# A helical minibinder on the LexA repressor

The binder covers a patch of the bacterial LexA repressor made of helical surfaces and nearby loops, where tyrosines, a methionine and a histidine lie among charged side chains. The binder has 90 residues and meets this patch with its helices 1 and 2.

Target sequence: MGYYDSVYSEELPHRAISLYMYLKERTDKKGQCFPAMSTIAEELNLSRRTIQRAVADLEKAGFIKTEQRFRRKGGKSSLLYTILK

Starting binder: MSKKARRFARFFFRLADFFSREGPRVIEEHKKGKPPKKRRRRQKEMLKFQESRLKRFERRRKKKVEASEEEIKIYKKYKKELKKVKKVLQ

The two are predicted to dock like this:
């Protein structure tokens, strides 16, 4: 199987496949990454709304888990993405 | 920007490698008979994504000799496969 084959075979919408490929490329050995939403939008040339929909698609299908991170002073930081499959 | 540029290039070449395997599968699938409408639409969306990434890669990367011979081979094969897949999906 190729690097992205598992997500391609799931009949997910293209926005979700695009996001998964992007996240998997950026994950560390623990399967985790935390790219900023603005970075994802720029790299994929997708709106924030479309990316949010893609995140939901991947979570529903069990490919990723997201966790909200916070700075020491309490402000929201980027999401932590964990690749599950 | 050089760290981001390296990451962007790695992402592009991984996509190219993926498509070099998937493209022939799309072509072969099409020769065996017209795939279901939903599957063909997904293949067209993948093609559009790949073309967008190629255009973005070419815009950001000036012509340069620093690309390895292996990267040049991957790039040329990738463009040939895109052209073939586009033809069968028309």
């Amino acid at each position: 199987m190729g690097y992205y084959d598992s997500v391609y075979s799931e009949e997910l919408p293209h926005r979700a496949i695009s996001l998964y490929m992007y996240l998997k490329e950026r994950t560390d050995k623990k399967g985790q990454c935390f790219p900023a939403m603005s970075t994802i939008a720029e790299e994929l040339n997708l709106s924030r709304r479309t990316i949010q929909r893609a995140v939901a698609d991947l979570e529903k299908a069990g490919f990723i888990k997201t966790e909200q991170r916070f700075r020491r002073k309490g402000g929201k930081s980027s999401l932590l993405y964990t690749i599950l499959k | 920007m050089s760290k981001k540029a390296r990451r962007f290039a790695r992402f592009f070449f991984r996509l190219a490698d993926f498509f070099s395997r998937e493209g022939p599968r799309v072509i072969e699938e099409h020769k065996k008979g017209k795939p279901p409408k939903k599957r063909r639409r997904r293949q067209k969306e993948m093609l559009k994504f790949q073309e967008s990434r190629l255009k973005r890669f070419e815009r950001r990367r000036k012509k340069k000799v620093e690309a390895s011979e292996e990267e040049i081979k991957i790039y040329k094969k990738y463009k040939k496969e895109l052209k073939k897949v586009k033809k069968v999906l028309q």

Structures and effects on binding alike come from a model that predicts and scores the interface, so nothing here is measured. Each mutant is built from the reference, the best design so far, and compared with it. Replacements always refer to the binder.

## Helix 1 and its companions on helix 2

What does R25H+E45T do? In the starting design, binder R25 forms a salt bridge with target D5, and binder E45 rests against target H14. The mutant is inferior by the score. The model cannot place it reliably, so its contacts are unknown. Histidine is shorter than arginine and usually neutral, which may cost the salt bridge, but the threonine could also be responsible.

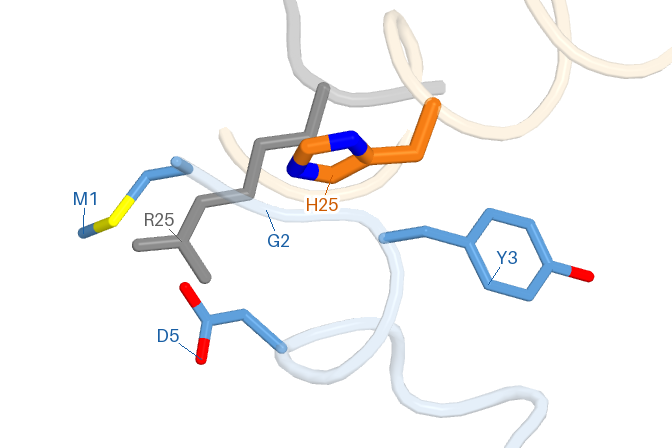
R25H near target Y3 and D5, with the old side chain in gray, the new one in orange and target residues in blue. Here and below, any dashes link polar atoms that lie close in one sampled model; the text goes by what most predictions agree on, which may be fewer bonds.

How does R14Y fare? Binder R14, on helix 1, lies against target Y3 and E25, with a hydrogen bond to the tyrosine and a salt bridge to the glutamate. By the score, this mutant is inferior, and its position on the target is uncertain. Tyrosine can pack and donate a hydrogen bond, but it probably cannot make up for the positive charge beside E25.

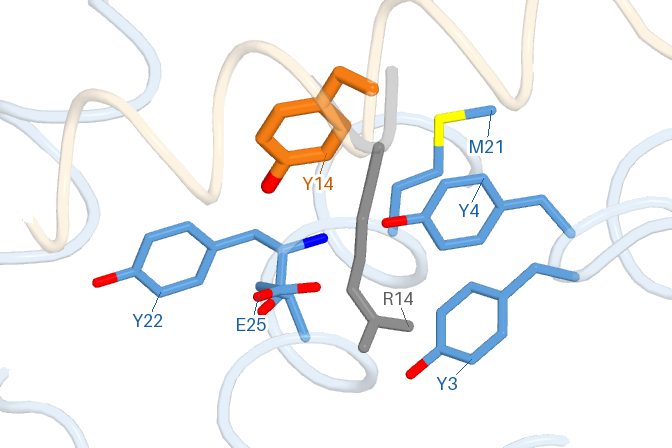
R14Y laid onto the earlier design's pose, with target Y3, Y4, M21 and E25.

And R14Q? It replaces the same arginine between target Y3 and E25 with a flexible, neutral amide. The result is inferior by the score, again without a dependable pose. Since an aromatic and a polar side chain both fall short, arginine's charge and reach seem to matter here.

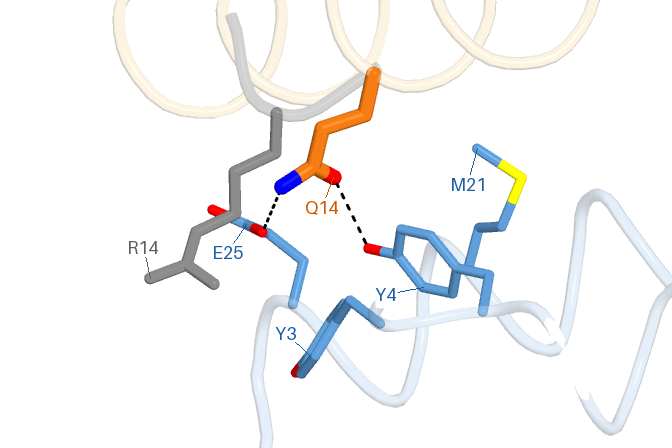
R14Q beside target Y3, Y4, M21 and E25.

What follows from R7Y+F18K? Binder R7 touches target R26 despite their like charges, while binder F18 sits against target Y4, Y8 and M21. The score marks the pair as inferior, and no binding arrangement is predicted with confidence. Any relief of repulsion at position 7 may be outweighed by putting a charged lysine into a hydrophobic patch, though the effects cannot be separated.

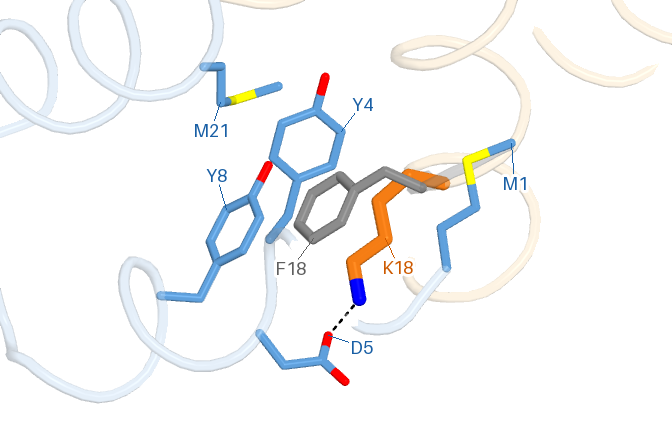
F18K among target Y4, D5, Y8 and M21.

What about R10M+R21K? Both arginines are at the margin of the interface, with binder R10 just grazing target E25 and binder R21 brushing target G2 and D5. This mutant is inferior by the score and cannot be placed with any certainty. Such faint contacts do not explain the outcome, although losing a positive charge near E25 might contribute.

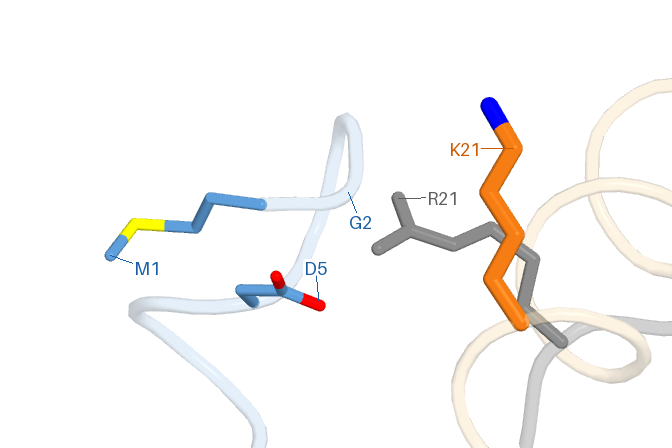
R21K near target M1, G2 and D5.

How does F18K+F49T compare? Binder F18 covers target Y4, Y8 and M21, and binder F49, on helix 2, leans on target H14 and S18. The mutant proves inferior by the score. Its pose is unresolved, but exchanging a ring on each helix for a charged or small polar side chain plausibly removes much of the hydrophobic contact surface.

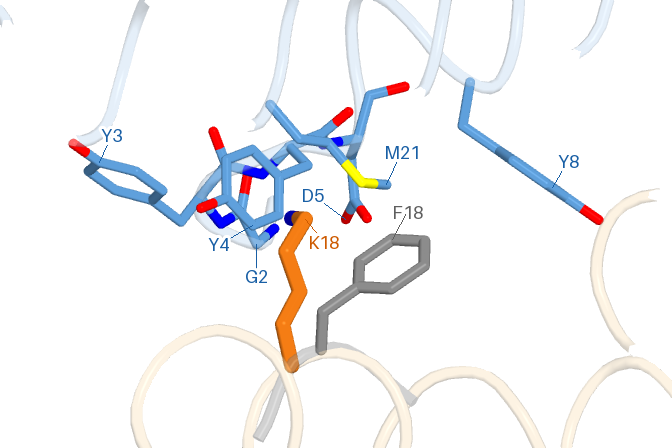
F18K laid onto the earlier design's pose, with target Y4, Y8 and M21.

What happens with F18M+R56M? Besides changing the ring against target Y4, Y8 and M21, this replaces binder R56, which hydrogen-bonds to the backbone of target E42. By the score it is inferior, and the model finds no convincing placement. Methionine is hydrophobic but lacks phenylalanine's flat face, and it cannot donate arginine's hydrogen bond. Either loss could matter.

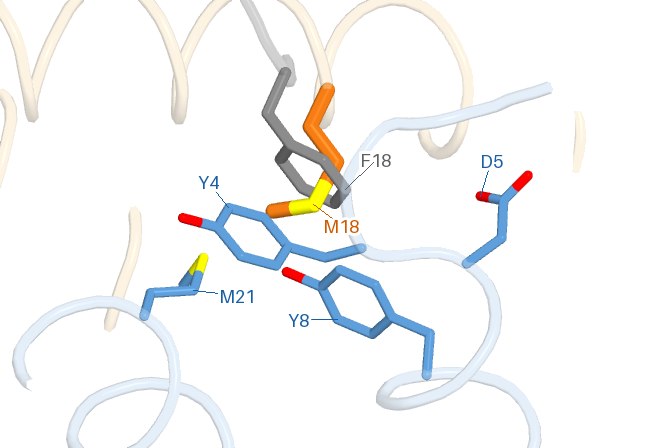
F18M beside target Y4, Y8 and M21.

## Helix 2 across target H14 and N45

What is the effect of M46D? Binder M46 is nestled against target Y8 and H14. The mutant is far superior by the score and becomes the reference. D46 stays against H14 and now hydrogen-bonds to its backbone, and the binder shifts on the target. Binder R7 gains a salt bridge to target E43, binder L15 meets target S18, and binder F18 reaches target I17. Binder R14 no longer rests on target Y3, nor binder E45 on target H14. A short carboxylate is well suited to accepting a hydrogen bond from a backbone NH at the start of a helix, where H14 lies. That anchor probably helps set the new pose, whose other contacts may share in the gain.

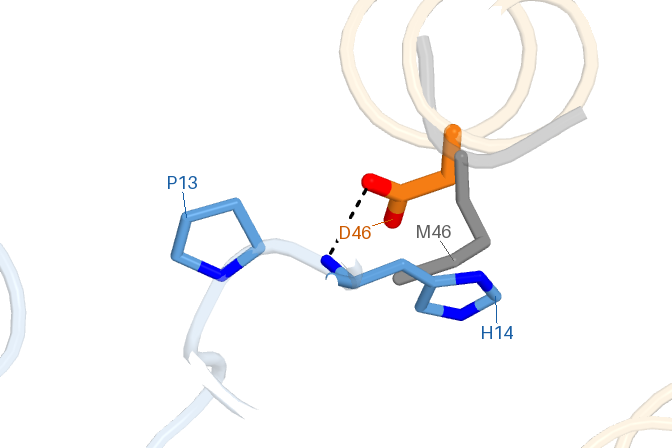
M46D by target P13 and H14, with the old binder laid onto the new pose.

Where does R56Y lead? In the new reference, binder R56 lies along target N45 and is hydrogen-bonded to it, including to its backbone. The mutant is about level by the score and is not carried forward. Y56 keeps the packing against N45 without the hydrogen bonds, while binder R53 picks up a bond to the N45 backbone and several helix 1 contacts rearrange. The neighboring arginine may compensate for what is lost.

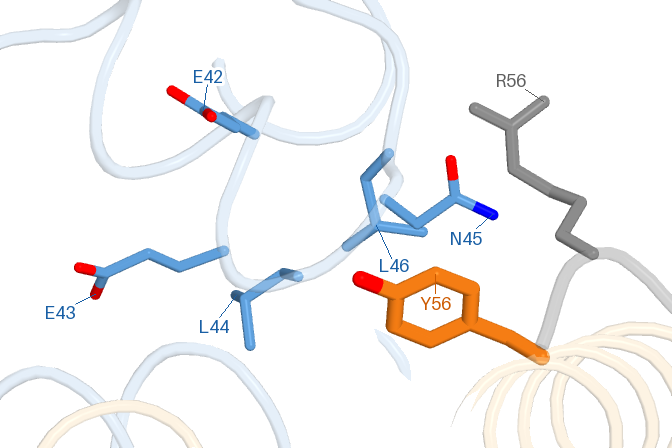
R56Y beside target E42, E43, L44, N45 and L46.

What comes of P24N+F49H? Binder P24 has no lasting contact with the target, whereas binder F49 now spans target H14, R15 and L46. The combination is inferior by the score. N24 also makes no steady contact, and H49 retains only L46. Binder S52 and R56 form hydrogen bonds to target N45, although R56 loses its bond to that residue's backbone. The smaller, more polar ring likely fills the site less well, but an effect of replacing the proline cannot be excluded.

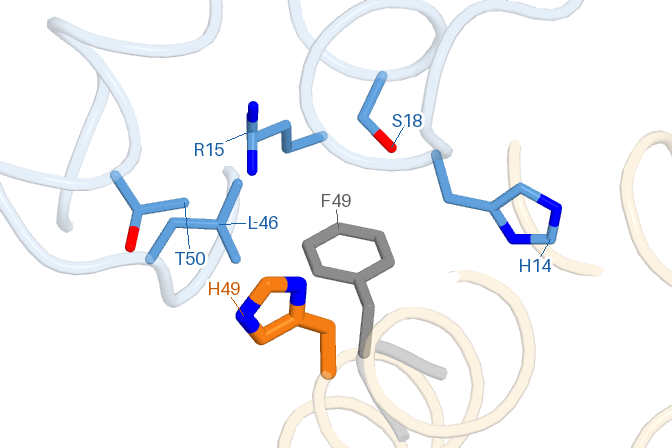
F49H among target H14, R15, S18 and L46.

How does R42L+F49H perform? Binder R42 only skims target E11 in the reference, and binder F49 is the ring against target H14, R15 and L46. The score puts this mutant down as far inferior. L42 settles against target P13, H49 again keeps only L46, and the pose moves. Binder R7 loses its salt bridge to target E43, binder E22 leaves target Y8, and binder R56 gives up its bond to the target N45 backbone. The drop is larger than with the previous F49H mutant, hinting that R42 matters more than its light contact suggests.

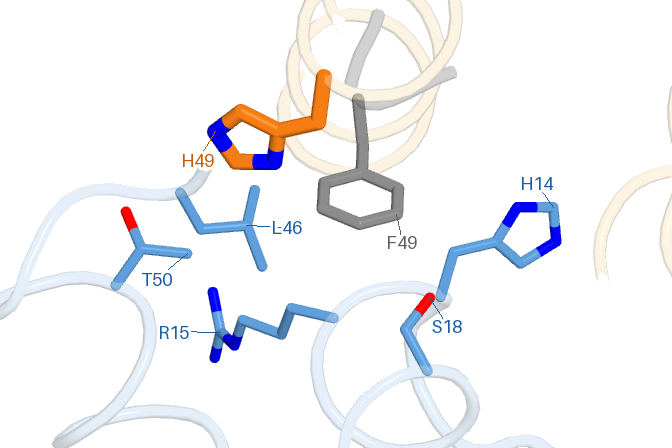
F49H with target H14, R15, S18, L46 and T50.

What does F49N do on its own? It puts a small amide in place of the ring that bridges target H14, R15 and L46. By the score the mutant is far inferior, and the model no longer settles on a trustworthy pose. With nothing else changed, the loss can be assigned to position 49, which appears to need a large nonpolar surface.

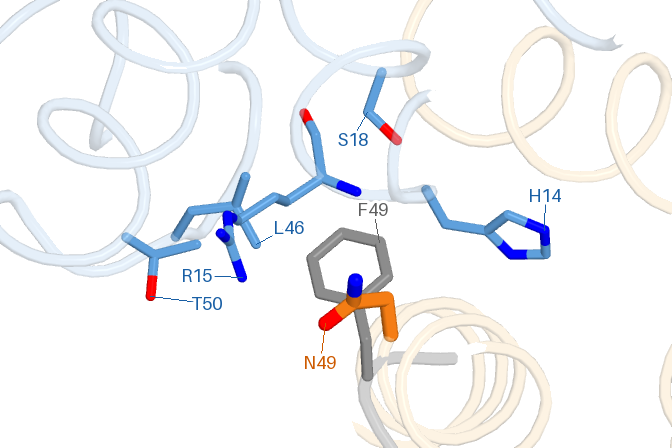
F49N laid onto the earlier design's pose, with target H14, R15, S18 and L46.

## Helix 2 along target E43 to L46, and beside H14

How does R53Q turn out? Binder R53 holds no consistent contact with the target in the reference. The mutant is inferior by the score. Q53 does form a hydrogen bond to the backbone of target L44, and binder F18 gains target H14. However, binder F11 parts from target E25, binder L15 from target S18, and binder F18 from target Y4. The new bond may not repay these losses along helix 1.

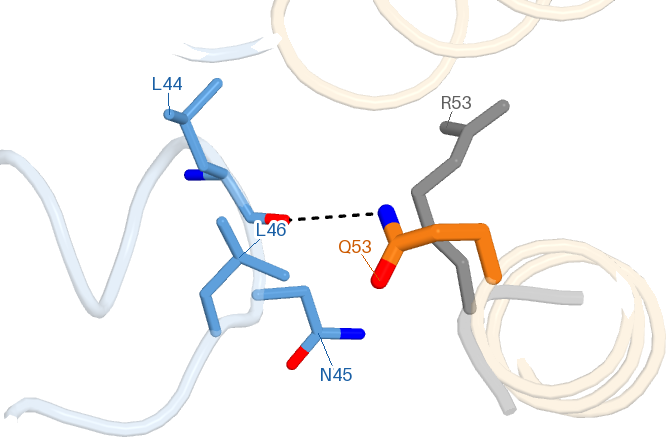
R53Q beside target L44, N45 and L46.

And R53Q+R56N? This changes both binder R53, with no regular partner, and binder R56, which packs against target N45 and hydrogen-bonds to it. The mutant is superior by the score and becomes the reference, keeping D46. Q53 bonds to the backbone of target L44, while N56 bonds to the backbone of target E43 and still lies against N45. Binder R7 trades its salt bridge with target E43 for contact with target E25 and R26. Binder F11 gains target S18 but leaves E25, and binder F18 leaves target Y4. Since R53Q alone is inferior, R56N makes the difference in this setting, though it is untested alone. The shorter amides may fit this stretch of backbone best as a pair.

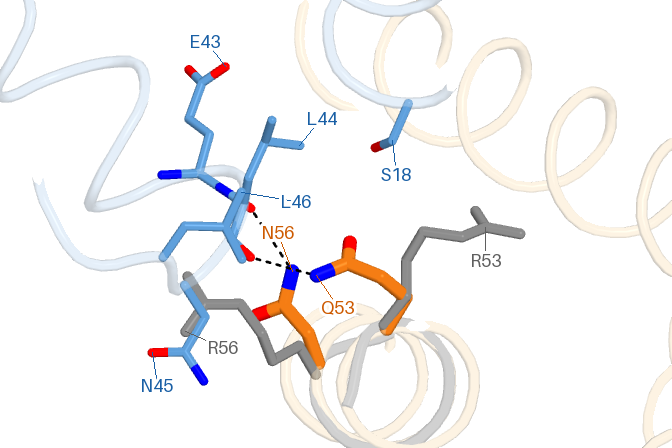
R56N and R53Q by target E43, L44 and N45, with the old binder laid onto the new pose.

What results from F49L+N56H? Binder F49 now touches target H14, R15, S18 and L46, and binder N56 has its bond to the target E43 backbone and its contact with target N45. This pair is inferior by the score. L49 keeps its neighbors except S18, and H56 stays on N45 without the backbone bond. New salt bridges from binder K4 and R7 to target E42 and E43 come with lost packing along helix 1. Either the smaller leucine or the missing hydrogen bond could account for the decline.

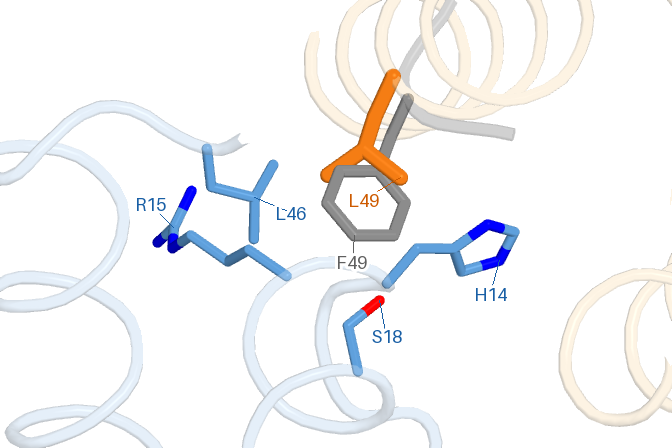
F49L among target H14, R15, S18 and L46.

How does Q50H measure up? Binder Q50 makes a hydrogen bond to target H14. Judged by the score, the mutant is inferior. H50 keeps a hydrogen bond and adds packing against H14, but binder F19 loses its own contact with that histidine. The rigid ring may crowd a spot that glutamine shares more easily.

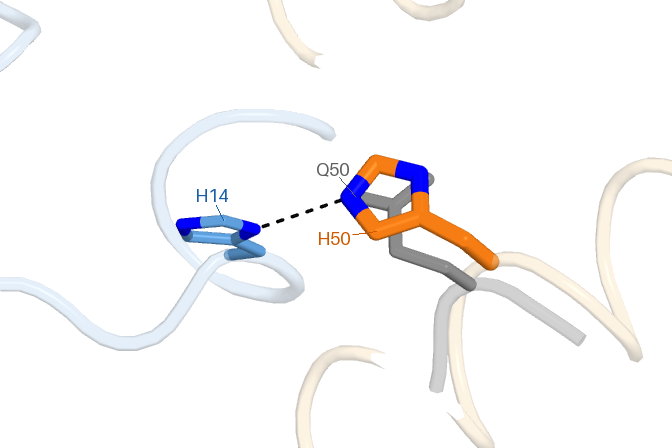
Q50H next to target H14.

What does Q53E bring? Binder Q53 is hydrogen-bonded to the backbone of target L44, and glutamate has nearly the same shape. The mutant is far inferior by the score. E53 makes only glancing contact with target L44, N45 and L46. Binder R7 leaves target E25 and R26, and binder R10 loses its salt bridge to E25, despite a few gains elsewhere. Glutamine probably donates its hydrogen bond to a backbone carbonyl, which a carboxylate cannot do, and negative charge may be unwelcome near target E42 and E43.

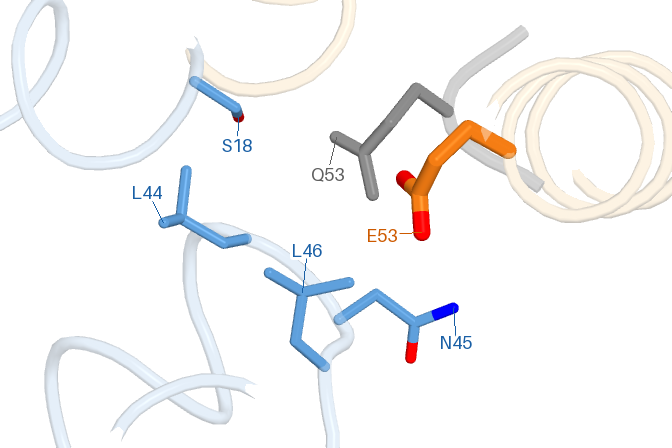
Q53E beside target S18, L44, N45 and L46.

## The whole interface

The best design carries M46D+R53Q+R56N. By the score it is far superior to the starting design, and its interface is predicted with confidence.

Final binder: MSKKARRFARFFFRLADFFSREGPRVIEEHKKGKPPKKRRRRQKEDLKFQESQLKNFERRRKKKVEASEEEIKIYKKYKKELKKVKKVLQ

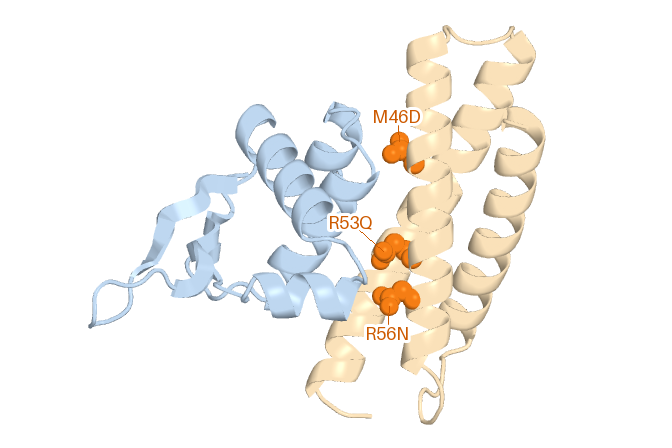
The final complex, with the target in pale blue, the binder in pale orange and side chains that differ from the start as orange spheres.

The predictions favor a hydrophobic center. Binder F11, L15 and F18 surround target M21, with F18 also reaching target Y8, H14 and I17, while binder F49 covers target H14, R15, S18 and L46. Position 49 has the clearest case for a large nonpolar ring. Every mutant lacking F18 is inferior too, but each has another replacement, and F11 and L15 are untested.

Around this center, the predictions favor compact polar side chains that reach the target's backbone: aspartate at binder position 46 for target H14, and glutamine at 53 together with asparagine at 56 for target L44 and E43. They also favor keeping glutamine at binder position 50 beside target H14, and arginine at binder position 14 opposite target E25. Binder K4, R10 and R60 make further salt bridges to the target's glutamates, although their individual worth is unknown.

The predictions argue against small or polar side chains at binder position 49, neutral ones at 14, histidine at 50 and a negative charge at 53. They also counsel against judging a replacement by one new contact, since a local gain can come with losses elsewhere on the interface.